Ranking minibinder variants against Immunity protein 21

The target was Immunity protein 21 of a polymorphic toxin system from Streptosporangiaceae.

Target sequence: MTVNDPKHAESGGLTWVDTLGGPHILVPQSALPYWHGAPMDSSEDEGDYGRACSVQSYIGPIQVGPAEALVISEPWLTTFLAERKALIRWVGANSEQELVDVATEVMDAGSVPEGEELTYTVDEPLILFDSAYGHDDIASEEHLVVDLAPGRYTVRAAYVEHPRAYLILVRFT

Starting minibinder sequence: SEEAEALRQRLLALVAERVERYGLPEQNKRDLERAVDGLLRWGEKAGMPLDFQEEMFRDTIERVVEKYVEHEVRLGRIPPR

Predicted structure:
């Protein structure tokens, strides 16, 4: 392993969450113990992961114990821009910097398509992770804390085509 | 459409080839096949031209395969590559 290997740099770059081919999910931190992910035996795709896979929209709610979680469909690399209260989902771009620049540009210009929307109440930090993982696996796998101020949000998910990047924006407003 | 089905067949062939290449378990193959169908549904909903879909979804499949290999190596189920 070399010092210059980008995969092992601990700089101030963005943390990206990937999946093993299924959807991401945002689960309130206190509700995590109720999420069991995919069954250990791949002969079934039922269970909590199967419920997440049934969401056909860009975003959709599902119940996780006493709380409501948000499923974010399709296996795009996803990160959180805390200062923008937005998730960026990487459909196609030549670099992280170019993707973030486009995301910032279209949000600043007010040119993000309407997309899909729903209302969601944030009471606590949300954990973003691969819906296939159960709560016991999350600490050792990729995840992000989406720390939004408590409140009632309009959540909008939209696909953006731009000459330099293709992305999905999920905005909390 | 007939073009969309041809794309599906090419993506599934990629999945099968990579699973064979790295000795990945049948579970990974089934999960990737499900992912292909999800990506194709998304591509249709998004109105993405099929040639763009093929380029993007091949890249996505390769990334997921890389994660599968890393995961299986970490668990000791296949040797490091």
């Amino acid at each position: 392993m070399t010092v210059n290997d980008p995969k092992h740099a601990e700089s101030g770059g963005l943390t990206w969450v990937d999946t093993l081919g299924g959807p991401h999910i945002l689960v309130p931190q206190s509700a995590l113990p109720y999420w069991h992910g995919a069954p250990m035996d791949s002969s079934e795709d039922e269970g909590d992961y199967g419920r997440a896979c049934s969401v056909q929209s860009y975003i959709g709610p599902i119940q996780v114990g006493p709380a409501e979680a948000l499923v974010i469909s399709e296996p795009w690399l996803t990160t959180f821009l805390a200062e923008r209260k937005a998730l960026i989902r990487w459909v196609g771009a030549n670099s992280e910097q170019e993707l973030v620049d486009v995301a910032t540009e279209v949000m600043d210009a007010g040119s993000v398509p309407e997309g899909e929307e729903l209302t969601y109440t944030v009471d606590e930090p949300l954990i973003l992770f691969d819906s296939a993982y159960g709560h016991d696996d999350i600490a050792s796998e990729e995840h992000l804390v989406v720390d939004l101020a408590p409140g009632r949000y309009t959540v909008r998910a939209a696909y953006v085509e731009h000459p330099r990047a293709y992305l999905i924006l999920v905005r909390f407003t | 459409s007939e073009e969309a089905e041809a794309l599906r067949q090419r993506l599934l062939a990629l999945v099968a080839e990579r699973v064979e290449r790295y000795g990945l378990p049948e579970q990974n193959k089934r999960d990737l096949e499900r992912a292909v169908d999800g990506l194709l549904r998304w591509g249709e909903k998004a109105g993405m031209p099929l040639d763009f879909q093929e380029e993007m979804f091949r890249d996505t499949i390769e990334r997921v395969v890389e994660k599968y290999v890393e995961h299986e190596v970490r668990l000791g189920r296949i040797p490091p590559r």

All structures and outcomes here were predicted by computation, and none was measured in an experiment.

The first mutant was T60V, in helix 3 of the binder, where the threonine only grazed the target's P75 and W76. Under T60V, predicted affinity for the target went up. The valine settled against W76, and the backbone of binder L39 gained a hydrogen bond to target E74. Valine resembles threonine in shape but has a methyl in place of the hydroxyl, which probably made it a better neighbor for the tryptophan ring. This mutant became the incumbent, the design to build on and compare against.

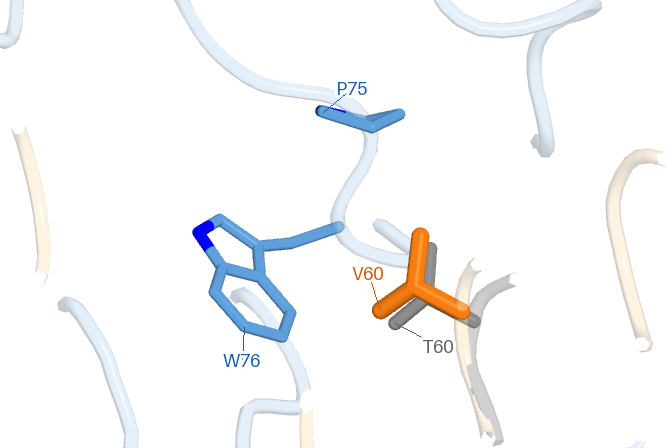
T60V beside target P75 and W76, with the old side chain in gray, the new one in orange and target residues in blue. The close-ups each come from a single predicted structure, whose polar contacts are dashed; the text counts only contacts that most of the models share.

Next came D31S/M56L. In helix 2, the binder's D31 lay near the similarly charged target E46, while in helix 3 its M56 brushed target V91 and G92. The result was a tighter predicted binder than the incumbent. S31 hydrogen-bonded to target E44, L56 rested on target W76 and V91, and binder R34 switched its salt bridge from target E46 to D45. Less repulsion, a snugger hydrophobic fit or both could explain the gain. Both substitutions were carried forward.

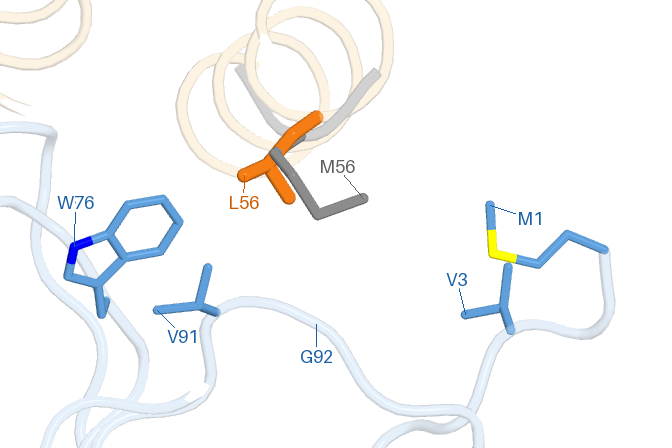
M56L with target M1, V3, W76, V91 and G92.

M48Y changed a binder loop residue that made glancing contact with target Y159. The computed call was far worse, and the methionine stayed. The tyrosine hydrogen-bonded to Y159 and leaned on both it and target Y166, but binder S31 and R34 lost their links to target E44 and D45 as other contacts formed nearby. Accommodating the rigid ring may have shifted the binder, though the contacts did not explain so large a drop.

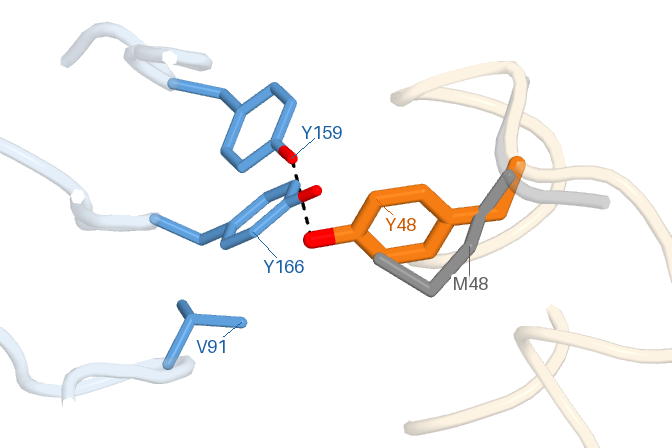
M48Y with target V91, Y159 and Y166.

V64N/Y68L altered helix 3, where V64 covered target L20 and G21, and Y68 lay against L20 and hydrogen-bonded to its backbone. With this variant, modelled affinity roughly matched the incumbent's. N64 kept the valine's contacts and added target P75, while L68 stayed against L20 without the hydrogen bond. The substitutions may each have been harmless or may have offset one another. Neither was kept.

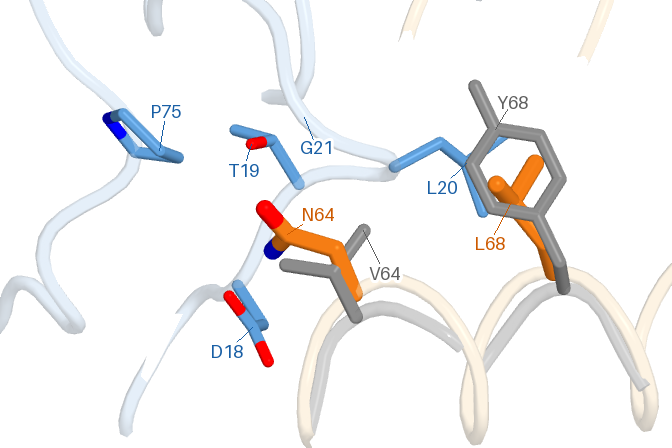
V64N/Y68L with target D18, T19, L20, G21 and P75.

Y68Q replaced that same tyrosine beside target L20, this time alone. Under Y68Q, predicted affinity rose, and the mutant became the incumbent. Glutamine preserved both the contact with L20 and the hydrogen bond to its backbone. Binder V64 now reached target P75 in place of binder L39, and binder S31 lost its bond to target E44. A slimmer, flexible side chain may have supplied the hydrogen bond while letting the helix sit more comfortably.

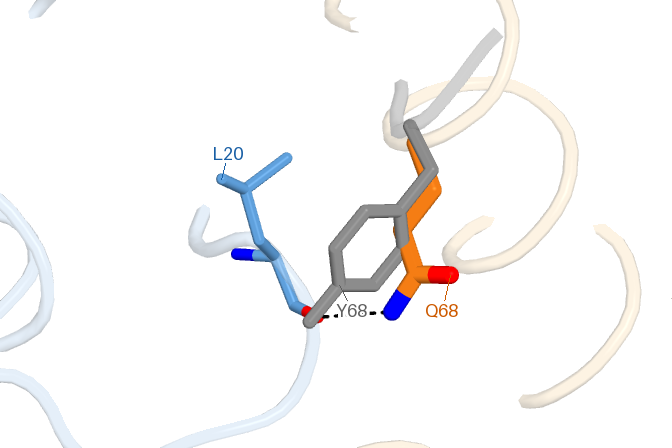
Y68Q with target L20.

K45A trimmed a helix 2 lysine that hydrogen-bonded to the target's Q56 backbone, lay along its Y58 and formed a salt bridge with its E116. The resulting design was expected to bind about as tightly as the incumbent, which stayed. Alanine made no lasting contact with the target. The lysine's interactions were apparently worth little overall, perhaps because water competes well for such polar groups.

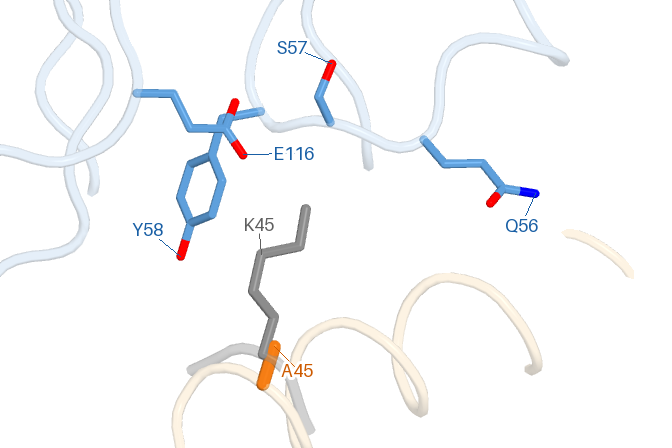
K45A with target Q56, S57, Y58 and E116.

G38R/K45R changed that lysine together with a helix 2 glycine that scarcely met target E74. The prediction showed no real difference, and the pair was set aside. R38 lay against E74 and hydrogen-bonded to the backbone of target G21, while R45 held on to target Q56 and Y58 but lost the salt bridge. The cost of ordering long, flexible side chains may have cancelled any benefit.

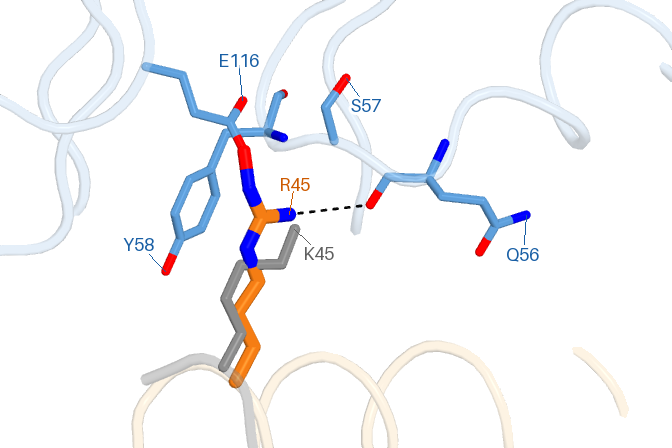
K45R with target Q56, S57, Y58 and E116.

H71R swapped a helix 3 histidine that rested on target L20. With arginine there, computed affinity was about level with the incumbent's, so the histidine remained. R71 kept L20, reached target Y133 and formed a salt bridge with target E141. Binder R74 already paired with E141, so another positive charge may have had little to add.

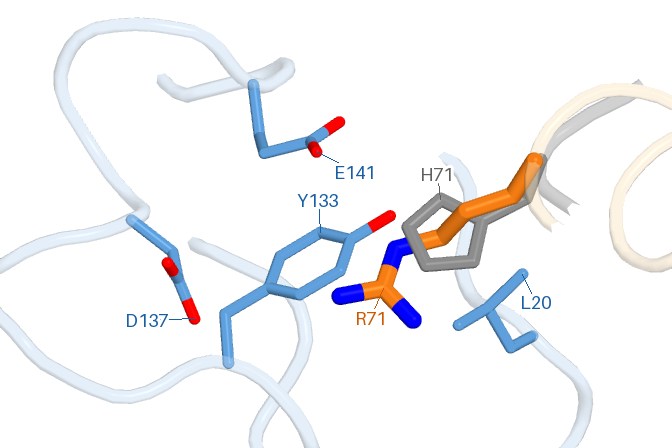
H71R with target L20, Y133, D137 and E141.

V64N/Q68W returned to the helix 3 valine over target L20, G21 and P75, and to the glutamine bonded to the L20 backbone. Under this pair, predicted affinity fell sharply, and the incumbent stood. N64 lost P75, whereas W68 kept the hydrogen bond and L20 contact and added target M40. A bulky ring could have crowded the site, or a polar amide could have been costly to bury; neither substitution was tried alone.

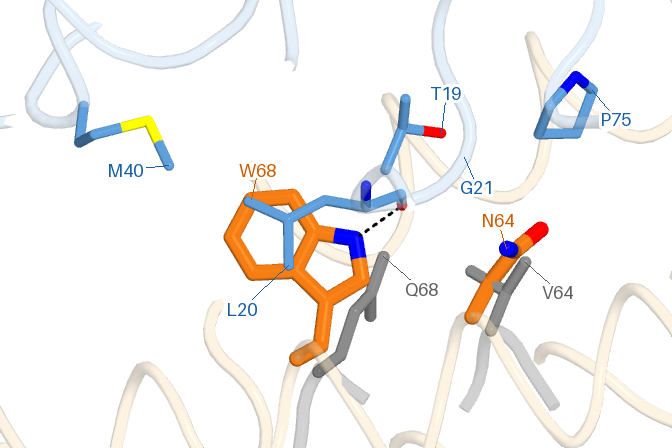
V64N/Q68W with target T19, L20, G21, M40 and P75.

F52L/R74Y changed opposite ends of helix 3, where F52 touched target M1 and Y166 and R74 paired with target E141. This mutant was modelled as about as tight a binder as the incumbent and was not adopted. Leucine still reached Y166, but Y74 found no stable partner. Neither the aromatic ring at 52 nor the salt bridge at 74 seemed essential.

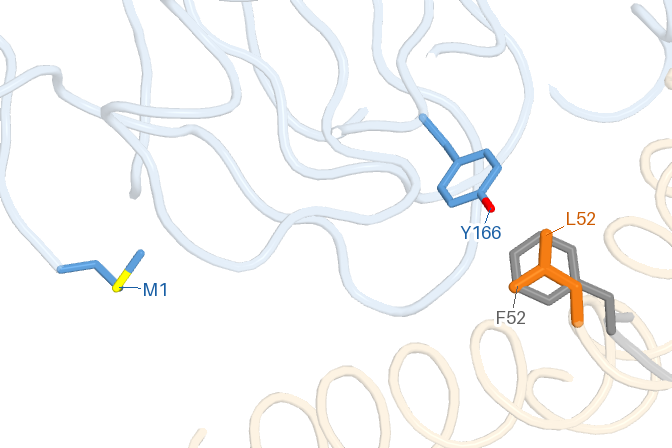
F52L with target M1 and Y166.

L39S/R63E involved both contacting helices. In helix 2, L39 sat against target W76. In helix 3, R63 formed a salt bridge with the target's D18, hydrogen-bonded to its P75 backbone and touched its D5 and L77. The computed verdict was far worse, and both substitutions were dropped. S39 retained a backbone hydrogen bond to target E74 but lost W76, and E63 made no sustained contact. Lost hydrophobic cover and a negative charge facing target aspartates were both plausible causes, and their effects could not be separated.

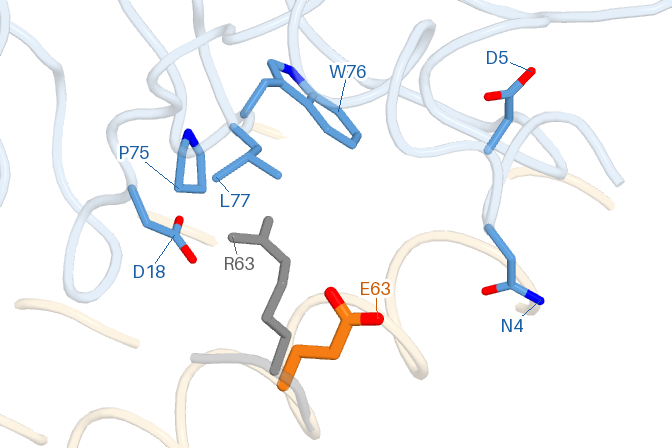
R63E with target N4, D5, D18, P75, W76 and L77.

L56T/E70D shortened two helix 3 side chains, the leucine against target M1, W76 and V91 and the glutamate paired with target K7. This variant's predicted affinity was close to the incumbent's, and it was not kept. T56 retained only W76 and D70 lost the salt bridge. Binder F57 moved onto W76, which may have compensated.

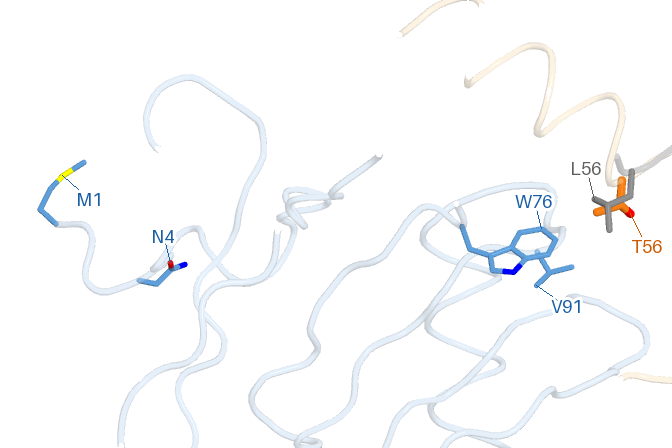
L56T with target M1, N4, W76 and V91.

K45Q/F52R revisited the helix 2 lysine by target Q56, Y58 and E116 and the helix 3 phenylalanine by target M1 and Y166. Under these substitutions, modelled affinity held steady, leaving the incumbent in place. Q45 only skimmed Y58, while R52 lay against Y166, hydrogen-bonded to it and formed a salt bridge with target E161. As before, both positions appeared tolerant.

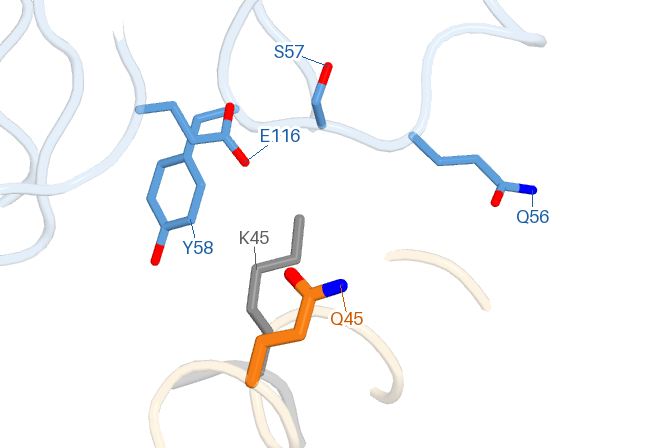
K45Q with target Q56, S57, Y58 and E116.

W42Q/E55K replaced a helix 2 tryptophan nestled among target Y58, E74, W76, V91, Y159 and I168, along with a helix 3 glutamate that just reached target M1. The resulting design was predicted to bind more tightly than the incumbent and took its place. Q42 kept Y58 and E74 and hydrogen-bonded to the target's W76 and S73 backbone, while K55 had no settled contact. Binder R41 gained a salt bridge with target E74, and binder A35 and M48 met target P75 and Y159, respectively. Directed hydrogen bonds may have suited this site better than bulk, but the charge reversal at 55 could also have helped against an acidic target.

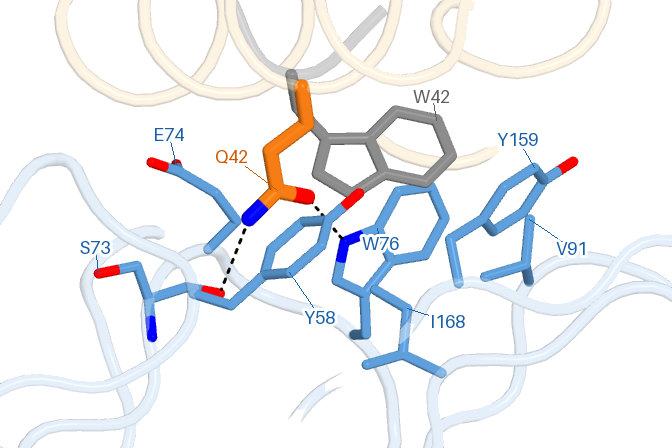
W42Q with target Y58, S73, E74, W76, V91, Y159 and I168.

Q27Y/H71R changed a helix 2 glutamine at the fringe of target P39, M40 and E44, and the helix 3 histidine, now against target L20 and Y133. The computed call was no appreciable difference, so neither was kept. Y27 touched target A38, and R71 again added a salt bridge with target E141. Extra contacts at these outlying positions seemed to buy little.

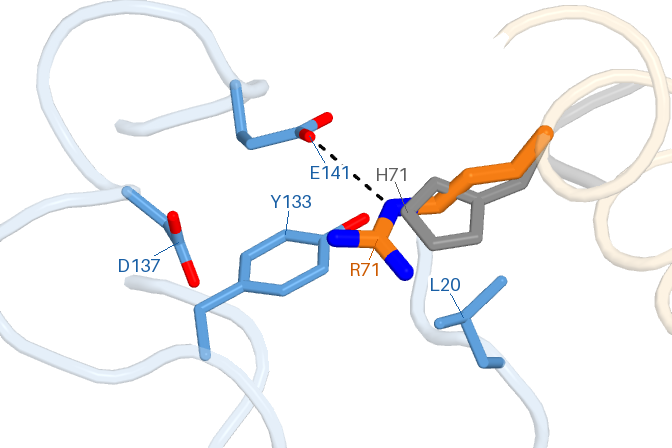
H71R with target L20, Y133, D137 and E141.

L39E/F57M replaced a helix 2 leucine and a helix 3 phenylalanine that both leaned on target W76. With this variant, predicted affinity decreased relative to the incumbent, which was retained. E39 touched target E74, P75 and W76 and hydrogen-bonded to W76, but it brought its negative charge close to E74. M57 made no persistent contact, binder Q42 lost its hydrogen bonds to the target, and binder L56 slipped off W76. Charge repulsion, thinner hydrophobic cover or both probably caused the decline.

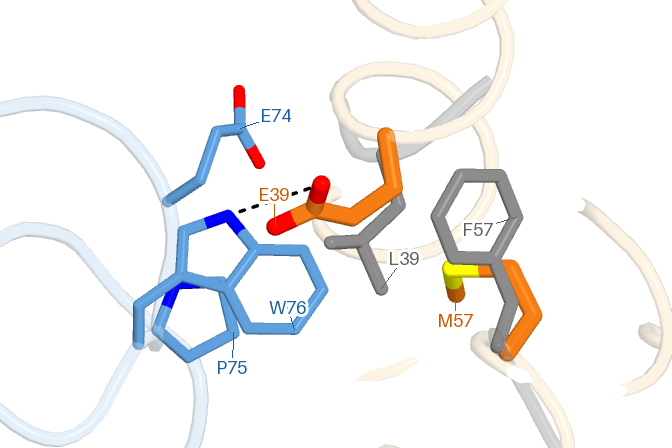
L39E/F57M with target E74, P75 and W76.

The best design overall carried D31S/W42Q/E55K/M56L/T60V/Y68Q, and the predictions ranked it far above the starting design.

Final sequence: SEEAEALRQRLLALVAERVERYGLPEQNKRSLERAVDGLLRQGEKAGMPLDFQEKLFRDVIERVVEKQVEHEVRLGRIPPR

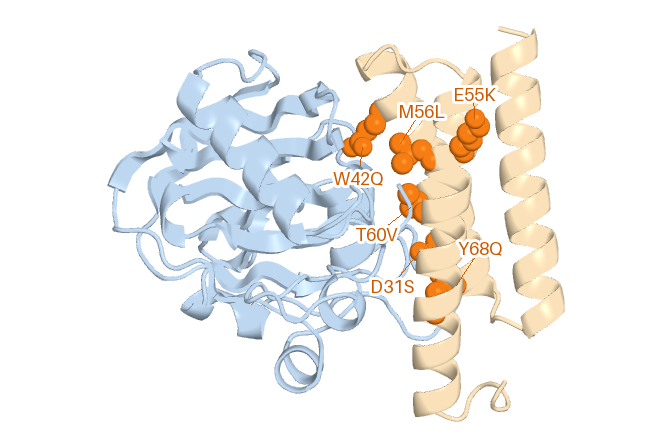
The final complex, with the target in pale blue, the binder in pale orange and side chains that differ from the start as orange spheres.

The predictions favored a binder whose helices 2 and 3 surrounded target W76 with nonpolar side chains, namely L39, L56, F57 and V60. Only the valine's benefit was isolated, and position 56 tolerated threonine in a paired change. Beside this patch, the favored design used glutamines to hydrogen-bond with target loops, Q68 to the backbone of target L20 and Q42 to target S73 and W76, although Q42 arrived together with K55. It also kept binder V64 over target L20 and G21, kept positive R63 opposite target D18, and had a neutral serine at 31.

The predictions argued against tyrosine at binder position 48. Less directly, because the evidence came from paired substitutions, they disfavored acidic residues at 31, 39 and 63 near the target's own acids, the loss of leucine at 39, and asparagine at 64 combined with tryptophan at 68. Binder positions 27, 38, 45, 52, 70, 71 and 74 accepted the changes tried, and gaining or losing a salt bridge among them made little difference to predicted affinity.